# Fitting a nanobody to aromatic side chains and exposed loops

How do you cover a patch of greasy aromatic rings while also satisfying the charges and exposed backbone around it? That is the problem at this site on a DUF1905 domain-containing protein from Microbacterium, where tryptophans and phenylalanines sit alongside arginines, lysines and a glycine-containing loop.

Target: MQIEFESAVTRWEKRVDDWFFATMPEEISLEIRELPAPQRGFGSLRVRARIGSSLWSTSIFFDGVAFVLPLKKAIRDAQGITEGDVVLVDLDIIDL

Starting nanobody: QVQLVESGGGLVQPGGSLRLSCVDSRSIIDALIVNWYRQAPGKERELVAALDFLDNTNYADSVKGRFTISRDNAKNTVYLQMRDLKPEDTAVYYCNLEFFDPSIESPWGQGTQVTVSS

Structure prediction before any mutation:
């Protein structure tokens, strides 16, 4: 299943390092939650993600409101992404 | 090489308690999600409890209020505290880690047997 969305990049503050993420729109997230999927914690799904010229494999998981996409440092550095930037995300959801 | 080990299972009477442990050679603080599954004879493996990297928890309805997932990062260990055990909880219990990078392999361990005698 392929989707595209825009999201402002937000930060989670963690004990040892900050994590950054993009949030899937709530309506699309809820539709995906209704689909048959592997039983993993928090409904986690494997994806191929793309932002600009960067393509990588990762997982999305449901935070209780929407799916969130973690943005690892290597991707943020390659694309010049900082907190508050709006990114265009393409996902290929492999588990669906 | 991945070495995930579950332990703490055993034989217990109904209403009893057990605490399962999960230790992995990789740091559990780096896991996105830690899962506990169980598989009874002749049944499919089912998700029992999950703990995410922010310490949010999720439980199967059949165990809510009886099971508690937790972790001790200093010991690199995840726990499943099981209370008020029932014969229906009899199964092999498996811990399984999900990493931020899904290409990191997460093979199943041998599991730990929990038997609740009626």
């Amino acid at each position: 299943m392929q989707i595209e969305f825009e999201s402002a990049v937000t930060r989670w503050e963690k004990r040892v390092d900050d994590w950054f993420f993009a949030t899937m729109p709530e309506e699309i997230s809820l539709e995906i939650r209704e689909l048959p999927a592997p039983q993993r914690g928090f409904g986690s799904l494997r994806v191929r993600a793309r932002i600009g010229s960067s393509l990588w494999s990762t997982s999305i998981f449901f935070d209780g409101v929407a799916f969130v996409l973690p943005l690892k440092k290597a991707i943020r550095d390659a694309q010049g992404i900082t907190e508050g930037d709006v990114v265009l995300v393409d996902l290929d959801i492999i588990d669906l | 090489q991945v070495q995930l080990v579950e332990s703490g299972g055993g034989l217990v009477q109904p209403g009893g308690s057990l605490r399962l442990s999960c230790v992995d050679s990789r740091s559990i603080i780096d896991a996105l999600i830690v899962n506990w599954y169980r598989q009874a004879p002749g049944k499919e493996r089912e998700l029992v409890a999950a703990l995410d990297f922010l310490d949010n928890t999720n439980y199967a309805d059949s165990v809510k209020g009886r099971f508690t997932i937790s972790r001790d990062n200093a010991k690199n260990t995840v726990y499943l505290q099981m209370r008020d055990l029932k014969p229906e909880d009899t199964a092999v219990y498996y811990c399984n880690l999900e990493f931020f990078d899904p290409s990191i392999e997460s093979p199943w361990g041998q599991g730990t047997q929990v038997t609740v005698s009626s």

All structures and binding changes here are computed predictions, not lab measurements. Numbering runs sequentially along each chain, without an antibody scheme. Swaps are always in the binder, and each design is built on and compared with the reference, meaning the best design so far.

## 1. p.Glu98Tyr

Glu98, in CDR3, lies against target Arg40 and hydrogen-bonds to Ser44. Per the model, binding moves downward with this swap. No reliable pose emerges, but a bulky, neutral ring may be a poor substitute for a carboxylate in this polar corner.

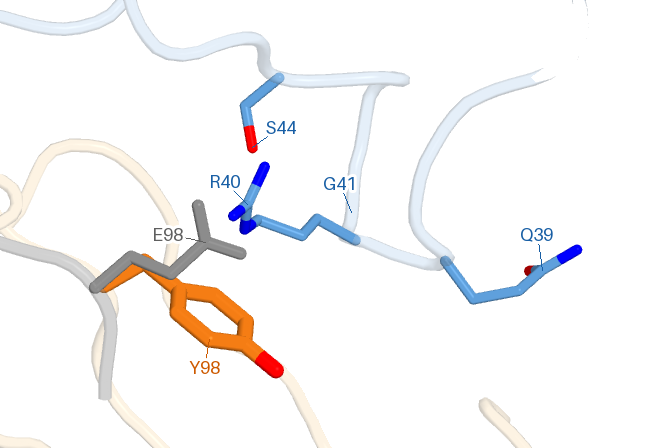
The p.Glu98Tyr swap near target Arg40 and Ser44, with the old side chain gray, the new one orange and target residues blue. In every panel, a dashed line is a polar contact in that particular model; the description keeps to bonds found in a majority of the models.

## 2. p.Leu51Pro + p.Phe53Leu + p.Asn56Thr + p.Phe100Trp

In CDR2, Leu51 grazes target Phe42, Asn56 rests on it, and Phe53 contacts Trp12, Trp19 and Phe61. CDR3's Phe100 covers target Trp19 and Pro70, with a backbone hydrogen bond to Thr58.

Predicted affinity is down, and the binder's placement is uncertain. Proline could distort the start of CDR2, though no swap can be singled out.

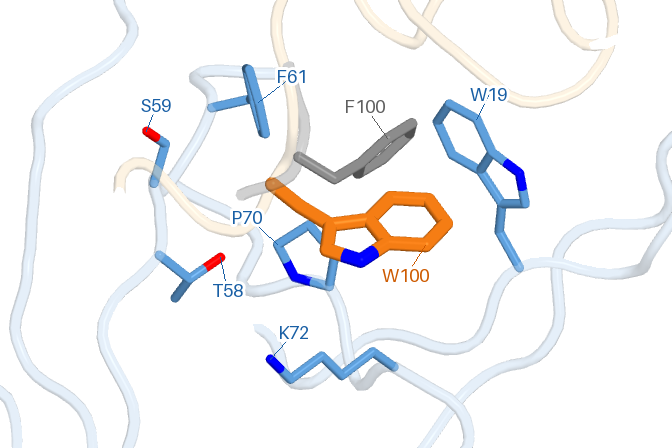
The p.Phe100Trp swap near target Trp19, Thr58 and Pro70.

## 3. p.Asp52Arg

Asp52, in CDR2, sits against target Phe42. Once arginine is introduced, the predicted interaction weakens. There is no dependable pose to inspect, but the longer side chain may not fit.

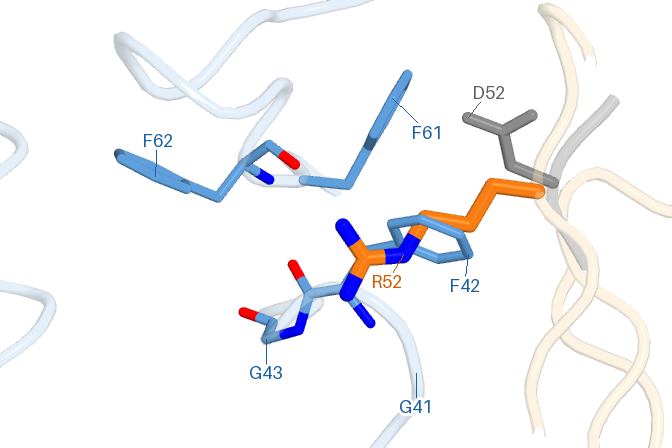
The p.Asp52Arg swap overlaid on the reference pose, near target Phe42 and Phe61.

## 4. p.Asn35Asp + p.Phe53Tyr + p.Asp55Ile + p.Asn56Ser

CDR1's Asn35 hydrogen-bonds to the backbone of target Gly41, and CDR2's Asp55 forms a salt bridge with Arg15. Phe53 meets the target's aromatic cluster (Trp12, Trp19, Phe61), and Asn56 meets Phe42.

This set likely disfavors complex formation, and the model settles on no pose. Isoleucine cannot form the salt bridge and aspartate lacks asparagine's hydrogen-bond donor, so either might contribute.

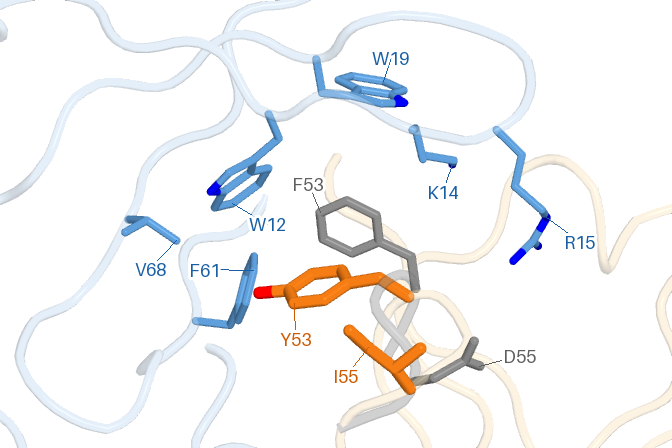
The p.Phe53Tyr + p.Asp55Ile swaps overlaid on the reference pose, near target Trp12, Arg15 and Trp19.

## 5. p.Leu32Ile + p.Ile33Leu + p.Leu51Val + p.Asp52Glu

In CDR1, Leu32 contacts target Phe61, while Ile33 lies on Gly41 and Phe42. Leu51 brushes that same Phe42 and Asp52 presses against it.

Carrying these swaps, the binder is predicted to be weaker than the reference, with its position unresolved. Each swap preserves chemical character, which suggests that branching or length matters somewhere among them.

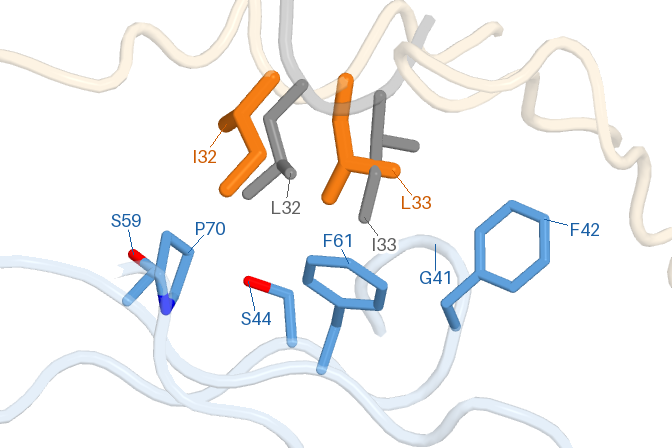
The p.Leu32Ile + p.Ile33Leu swaps near target Gly41, Phe42 and Phe61.

## 6. p.Leu32Arg

Leu32 makes a nonpolar contact with target Phe61. With arginine here, modelled binding drops. No trustworthy pose results, but partly burying a charge in place of leucine is a plausible cost.

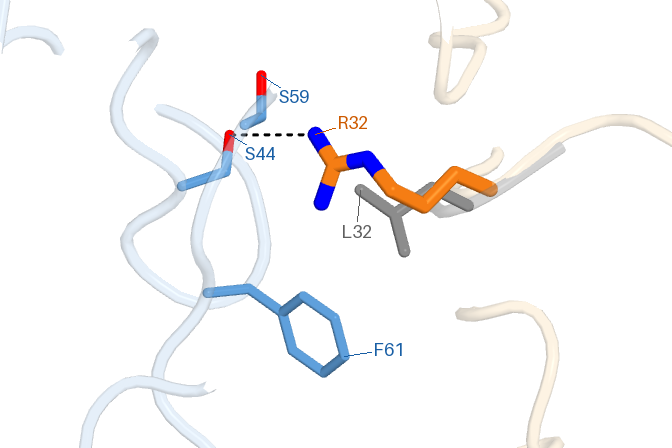
The p.Leu32Arg swap near target Ser59 and Phe61.

## 7. p.Phe53Ile + p.Leu54Glu + p.Glu98Gly + p.Pro102Ser

Phe53 touches the target's aromatic cluster and Leu54 touches Trp12. In CDR3, Glu98 engages target Arg40 and Ser44, and Pro102 rests on Arg46, Ser57 and Thr58.

Predicted affinity falls, without a clear binding geometry. Possible causes include a charge beside target Trp12, the missing Glu98 side chain and a floppier CDR3.

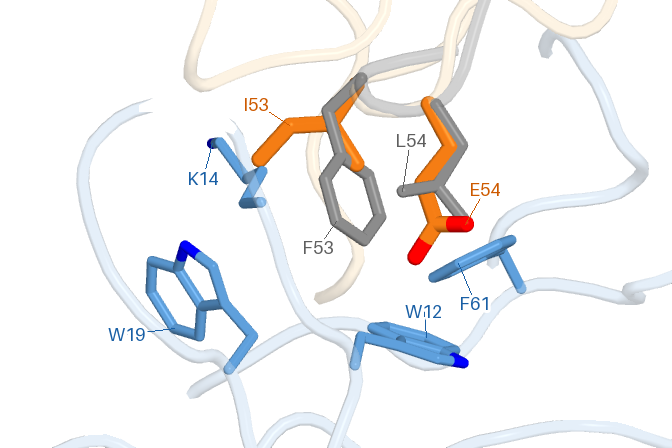
The p.Phe53Ile + p.Leu54Glu swaps overlaid on the reference pose, near target Trp12, Trp19 and Phe61.

## 8. p.Asn56Leu

Asn56 leans on target Phe42. Once leucine replaces it, the modelled interaction persists about as before, so the reference stays. Leu56 touches the same ring, suggesting that this contact does not need an amide.

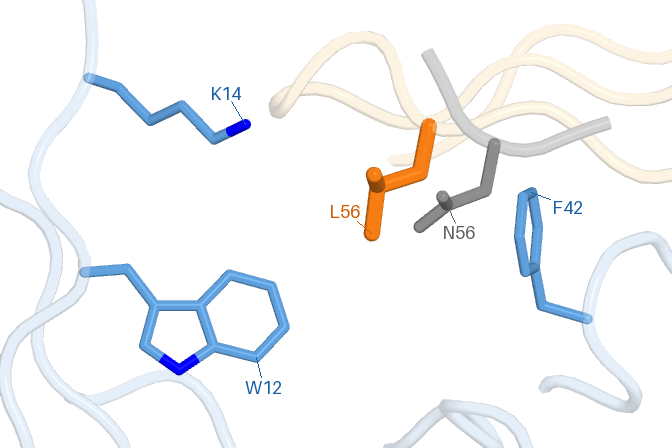
The p.Asn56Leu swap beside target Phe42.

## 9. p.Ile33Thr + p.Phe53Gly + p.Asn56Gln + p.Phe100Asn

Ile33 and Asn56 contact the target's Phe42 loop, Phe53 its aromatic cluster, and Phe100 its Trp19, Pro70 and Thr58. The combination likely leaves complex formation about unchanged and is not kept.

The pose shifts, however. Thr33 only skims target Phe61, Gly53's backbone bonds to Arg15, Gln56 bonds to the Phe62 backbone, and Asn100 bonds to Thr58 and touches Lys72. Binder Leu32, Leu47 and Leu54 gain aromatic partners, while Asn35 and framework Tyr37 lose their hydrogen bonds to the target backbone. Gains and losses seem to cancel.

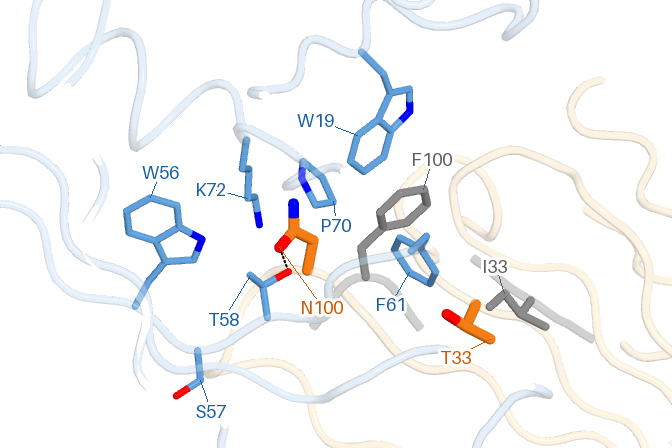
The p.Ile33Thr + p.Phe100Asn swaps near target Thr58, Phe61 and Lys72.

## 10. p.Asn58Val

Asn58, in CDR2, also contacts target Phe42. Carrying valine, the binder is expected to perform much like the reference, which stays. Val58 still meets the ring, apparently adding little. Elsewhere, binder Phe100 gains target Phe21 and Pro102 loses Arg46.

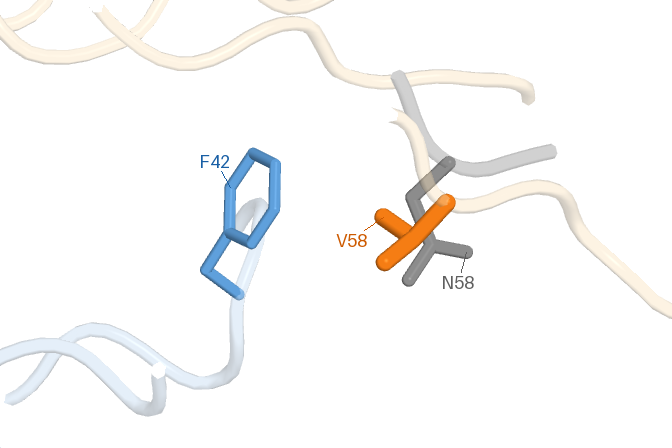
The p.Asn58Val swap beside target Phe42.

## 11. p.Asn58Glu

The same Asn58, lying against target Phe42, now becomes an acid. Per the model, binding moves upward, and this design becomes the reference.

Glu58 keeps the packing and adds a hydrogen bond to the Phe42 backbone, probably thanks to its longer reach and accepting carboxylate. Binder Phe53 also gains a backbone hydrogen bond to target Arg15, and Leu54 settles against that arginine.

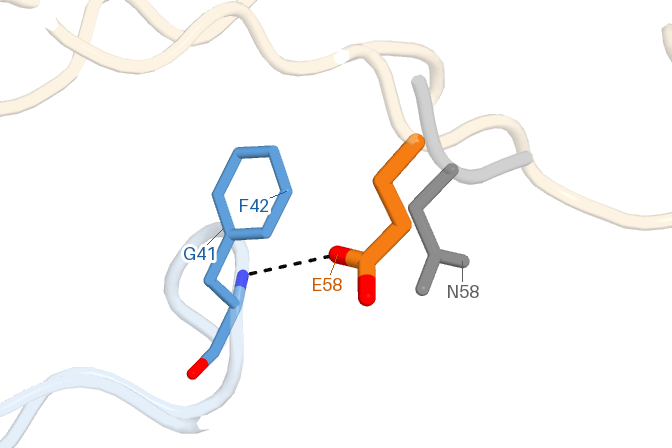
The p.Asn58Glu swap near target Gly41 and Phe42.

## 12. p.Asp52Leu

Asp52 still abuts target Phe42. With leucine, predicted affinity is down.

The binder shifts, leaving Leu52 in only glancing contact with target Phe42, Gly43 and Phe62. Binder Ile33 slides from Gly41 and Phe42 to Gly43 and Phe61, and Asn35 loses its bond to Gly41. Since arginine also fares worse, the compact aspartate may help seat this loop.

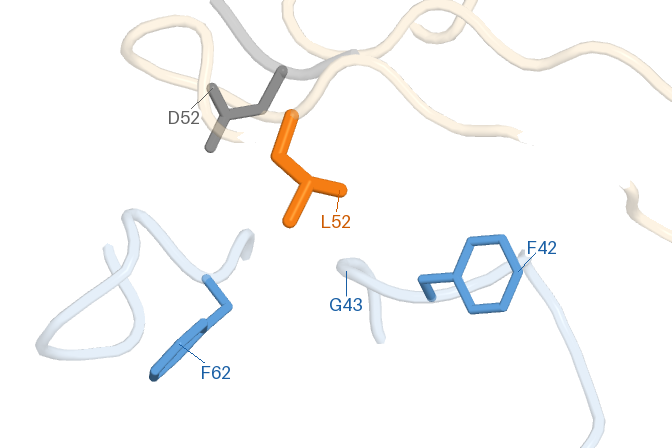
The p.Asp52Leu swap near target Phe42, Gly43 and Phe62, with the old binder overlaid on the new pose.

## 13. p.Glu58Leu

Glu58 touches target Phe42 and bonds to its backbone. Once leucine is introduced, the computed interaction weakens. Leu58 retains the packing but cannot make the hydrogen bond. Together with the valine result, this points to the polar contact as glutamate's advantage.

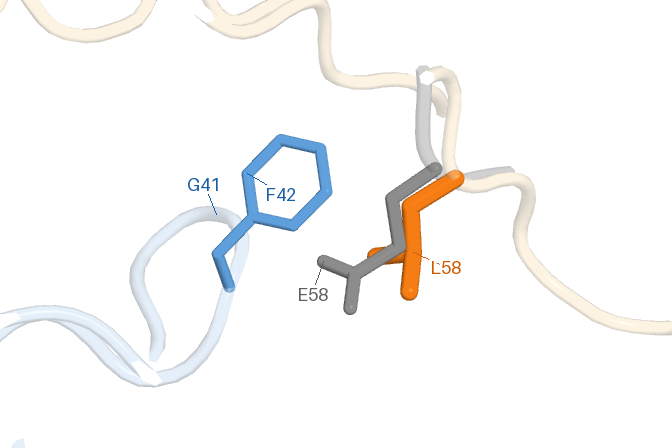
The p.Glu58Leu swap near target Gly41 and Phe42.

## 14. p.Phe53Val

In the reference, Phe53 contacts target Trp19 and Phe61, and its backbone bonds to Arg15. Valine likely favors complex formation, and this design takes over as the reference.

Val53 keeps both aromatic partners, although the contacts of residues 53 and 54 with target Arg15 disappear. Binder Leu32 now reaches Pro70, Ile33 reaches Phe61, and framework Leu47 reaches Gln39. The smaller side chain may let the surfaces settle together. Earlier swaps here all came with others, so they cannot establish a size rule.

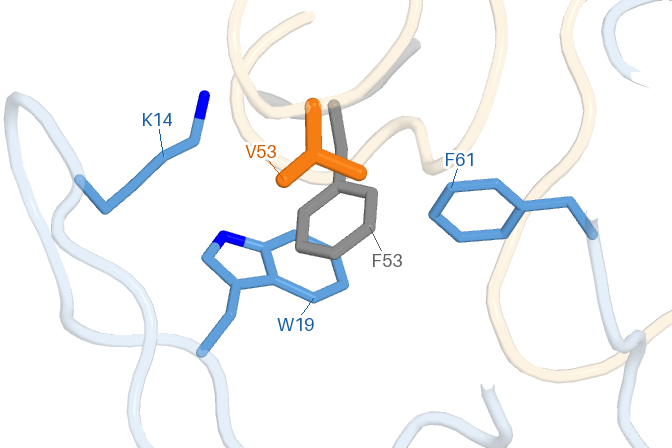
The p.Phe53Val swap near target Trp19 and Phe61.

## 15. p.Glu98Ser

Glu98 hydrogen-bonds to target Ser44. Carrying serine, the binder is predicted to be weaker than the reference. Ser98 scarcely reaches Ser44, and a new salt bridge from binder Asp55 to target Lys14 does not compensate. With tyrosine also unfavorable, glutamate's length and charge both look useful.

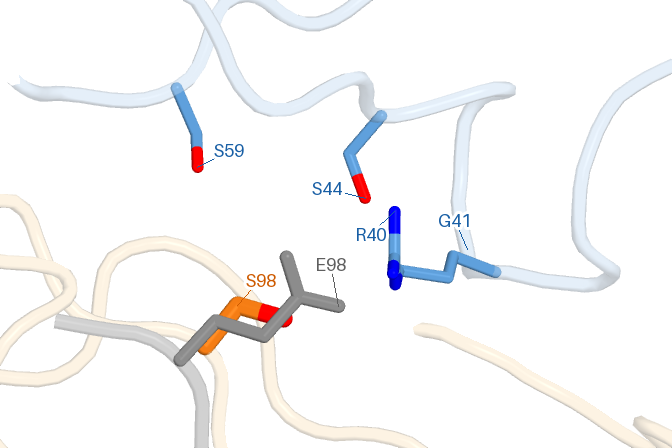
The p.Glu98Ser swap near target Arg40 and Ser44.

## 16. p.Ile29Leu + p.Ile33Leu + p.Asn35Leu + p.Thr57Ser

Ile29 (CDR1) lightly touches target Trp19, and Thr57 (CDR2) lightly touches Phe42. Ile33 covers target Gly41, Phe42 and Phe61, while Asn35 bonds to the Gly41 backbone.

Modelled binding moves sharply downward, leaving no credible pose. Losing the Asn35 amide is one suspect. Another is p.Ile33Leu, shared with design 5, but neither is tested alone.

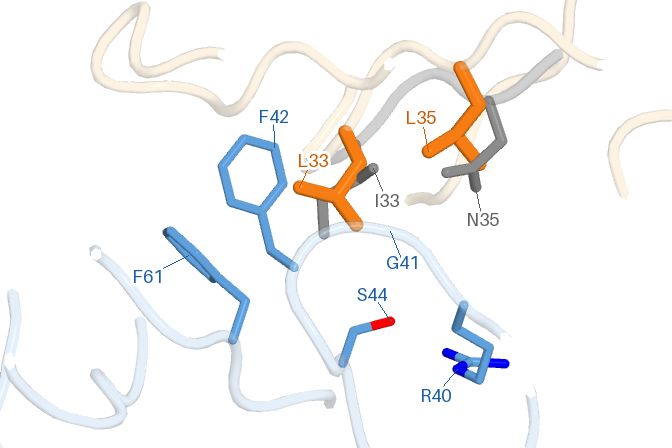
The p.Ile33Leu + p.Asn35Leu swaps near target Gly41, Phe42 and Phe61.

## 17. p.Phe100Leu

Phe100 contacts target Trp19, Pro70 and Lys72, and its backbone bonds to Thr58. Predicted affinity is flat, so the reference stays. Leu100 keeps all of these except Lys72, suggesting that the aromatic ring is dispensable.

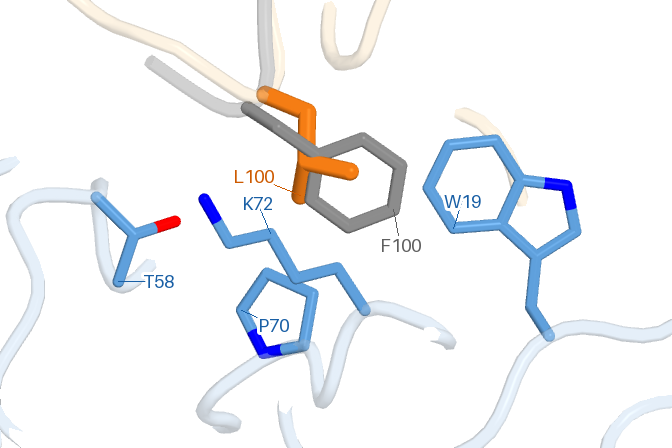
The p.Phe100Leu swap near target Trp19, Thr58, Pro70 and Lys72.

## 18. p.Ala31Val + p.Asn56Leu + p.Phe100Leu + p.Ser103Thr

CDR1's Ala31 grazes target Trp19, Asn56 rests on Phe42, and Phe100 has the contacts just described. CDR3's Ser103 has no consistent partner. Once these swaps are introduced, the predicted interaction strengthens, making this the reference.

Leu56 touches target Asp63 as well as Phe42, and Leu100 behaves as in design 17. Neither Val31 nor Thr103 makes a lasting target contact. Both leucine swaps are neutral alone (p.Asn56Leu on the starting sequence), and the contacts do not explain the combined gain.

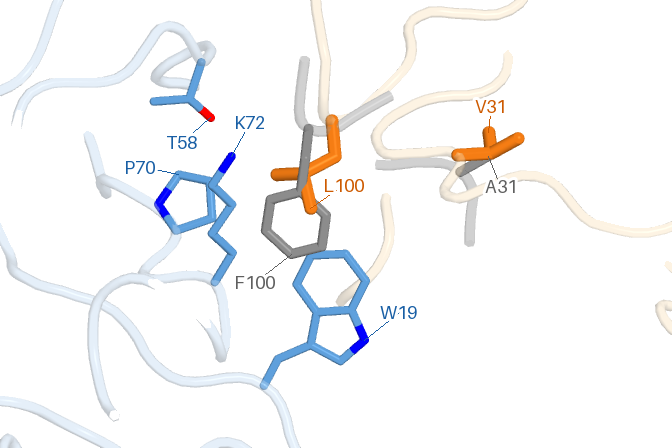
The p.Ala31Val + p.Phe100Leu swaps near target Trp19, Thr58 and Pro70.

## What the predictions favor

Design 18 is the best overall, with a confidently modelled interface and far better predicted binding than the start. It carries p.Ala31Val + p.Phe53Val + p.Asn56Leu + p.Asn58Glu + p.Phe100Leu + p.Ser103Thr.

Final nanobody: QVQLVESGGGLVQPGGSLRLSCVDSRSIIDVLIVNWYRQAPGKERELVAALDVLDLTEYADSVKGRFTISRDNAKNTVYLQMRDLKPEDTAVYYCNLEFLDPTIESPWGQGTQVTVSS

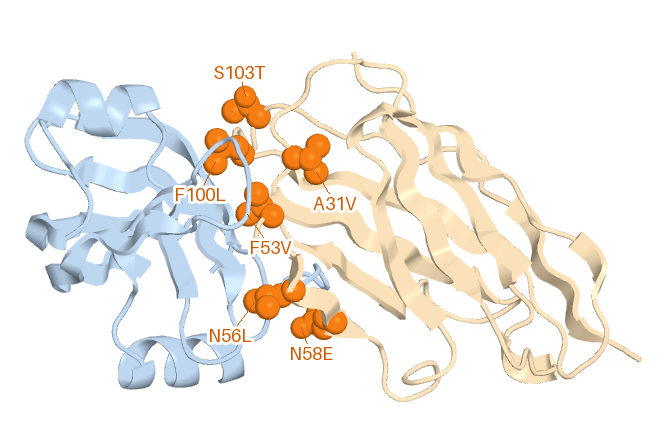
The final complex, with the target pale blue, the binder pale orange and side chains that differ from the start as orange spheres.

The predictions favor modestly sized aliphatic side chains over the target's aromatic rings. Binder Leu32, Ile33, Val53, Leu54 and Leu100 together cover target Trp12, Trp19, Phe21, Phe61 and Pro70. Binder Ile33, Ala50, Asp52 and Leu56 surround target Phe42, while Pro102 rests on the Ser57–Thr58 strand.

The target's loop from Gln39 to Ser44 wants polar partners. Single swaps support binder Glu58 at the Phe42 backbone and Glu98 at Ser44. The final model also retains hydrogen bonds from binder Asn35 and Tyr37 to the loop backbone, plus Asp55's salt bridge with target Arg15, though none is tested alone.

In the binder, the predictions argue against arginine at 32, arginine or leucine at 52, nonpolar replacements for Glu58, and tyrosine or serine at 98. A side chain next to an aromatic ring does not always benefit from being greasier, so check its fit and hydrogen bonds before swapping it.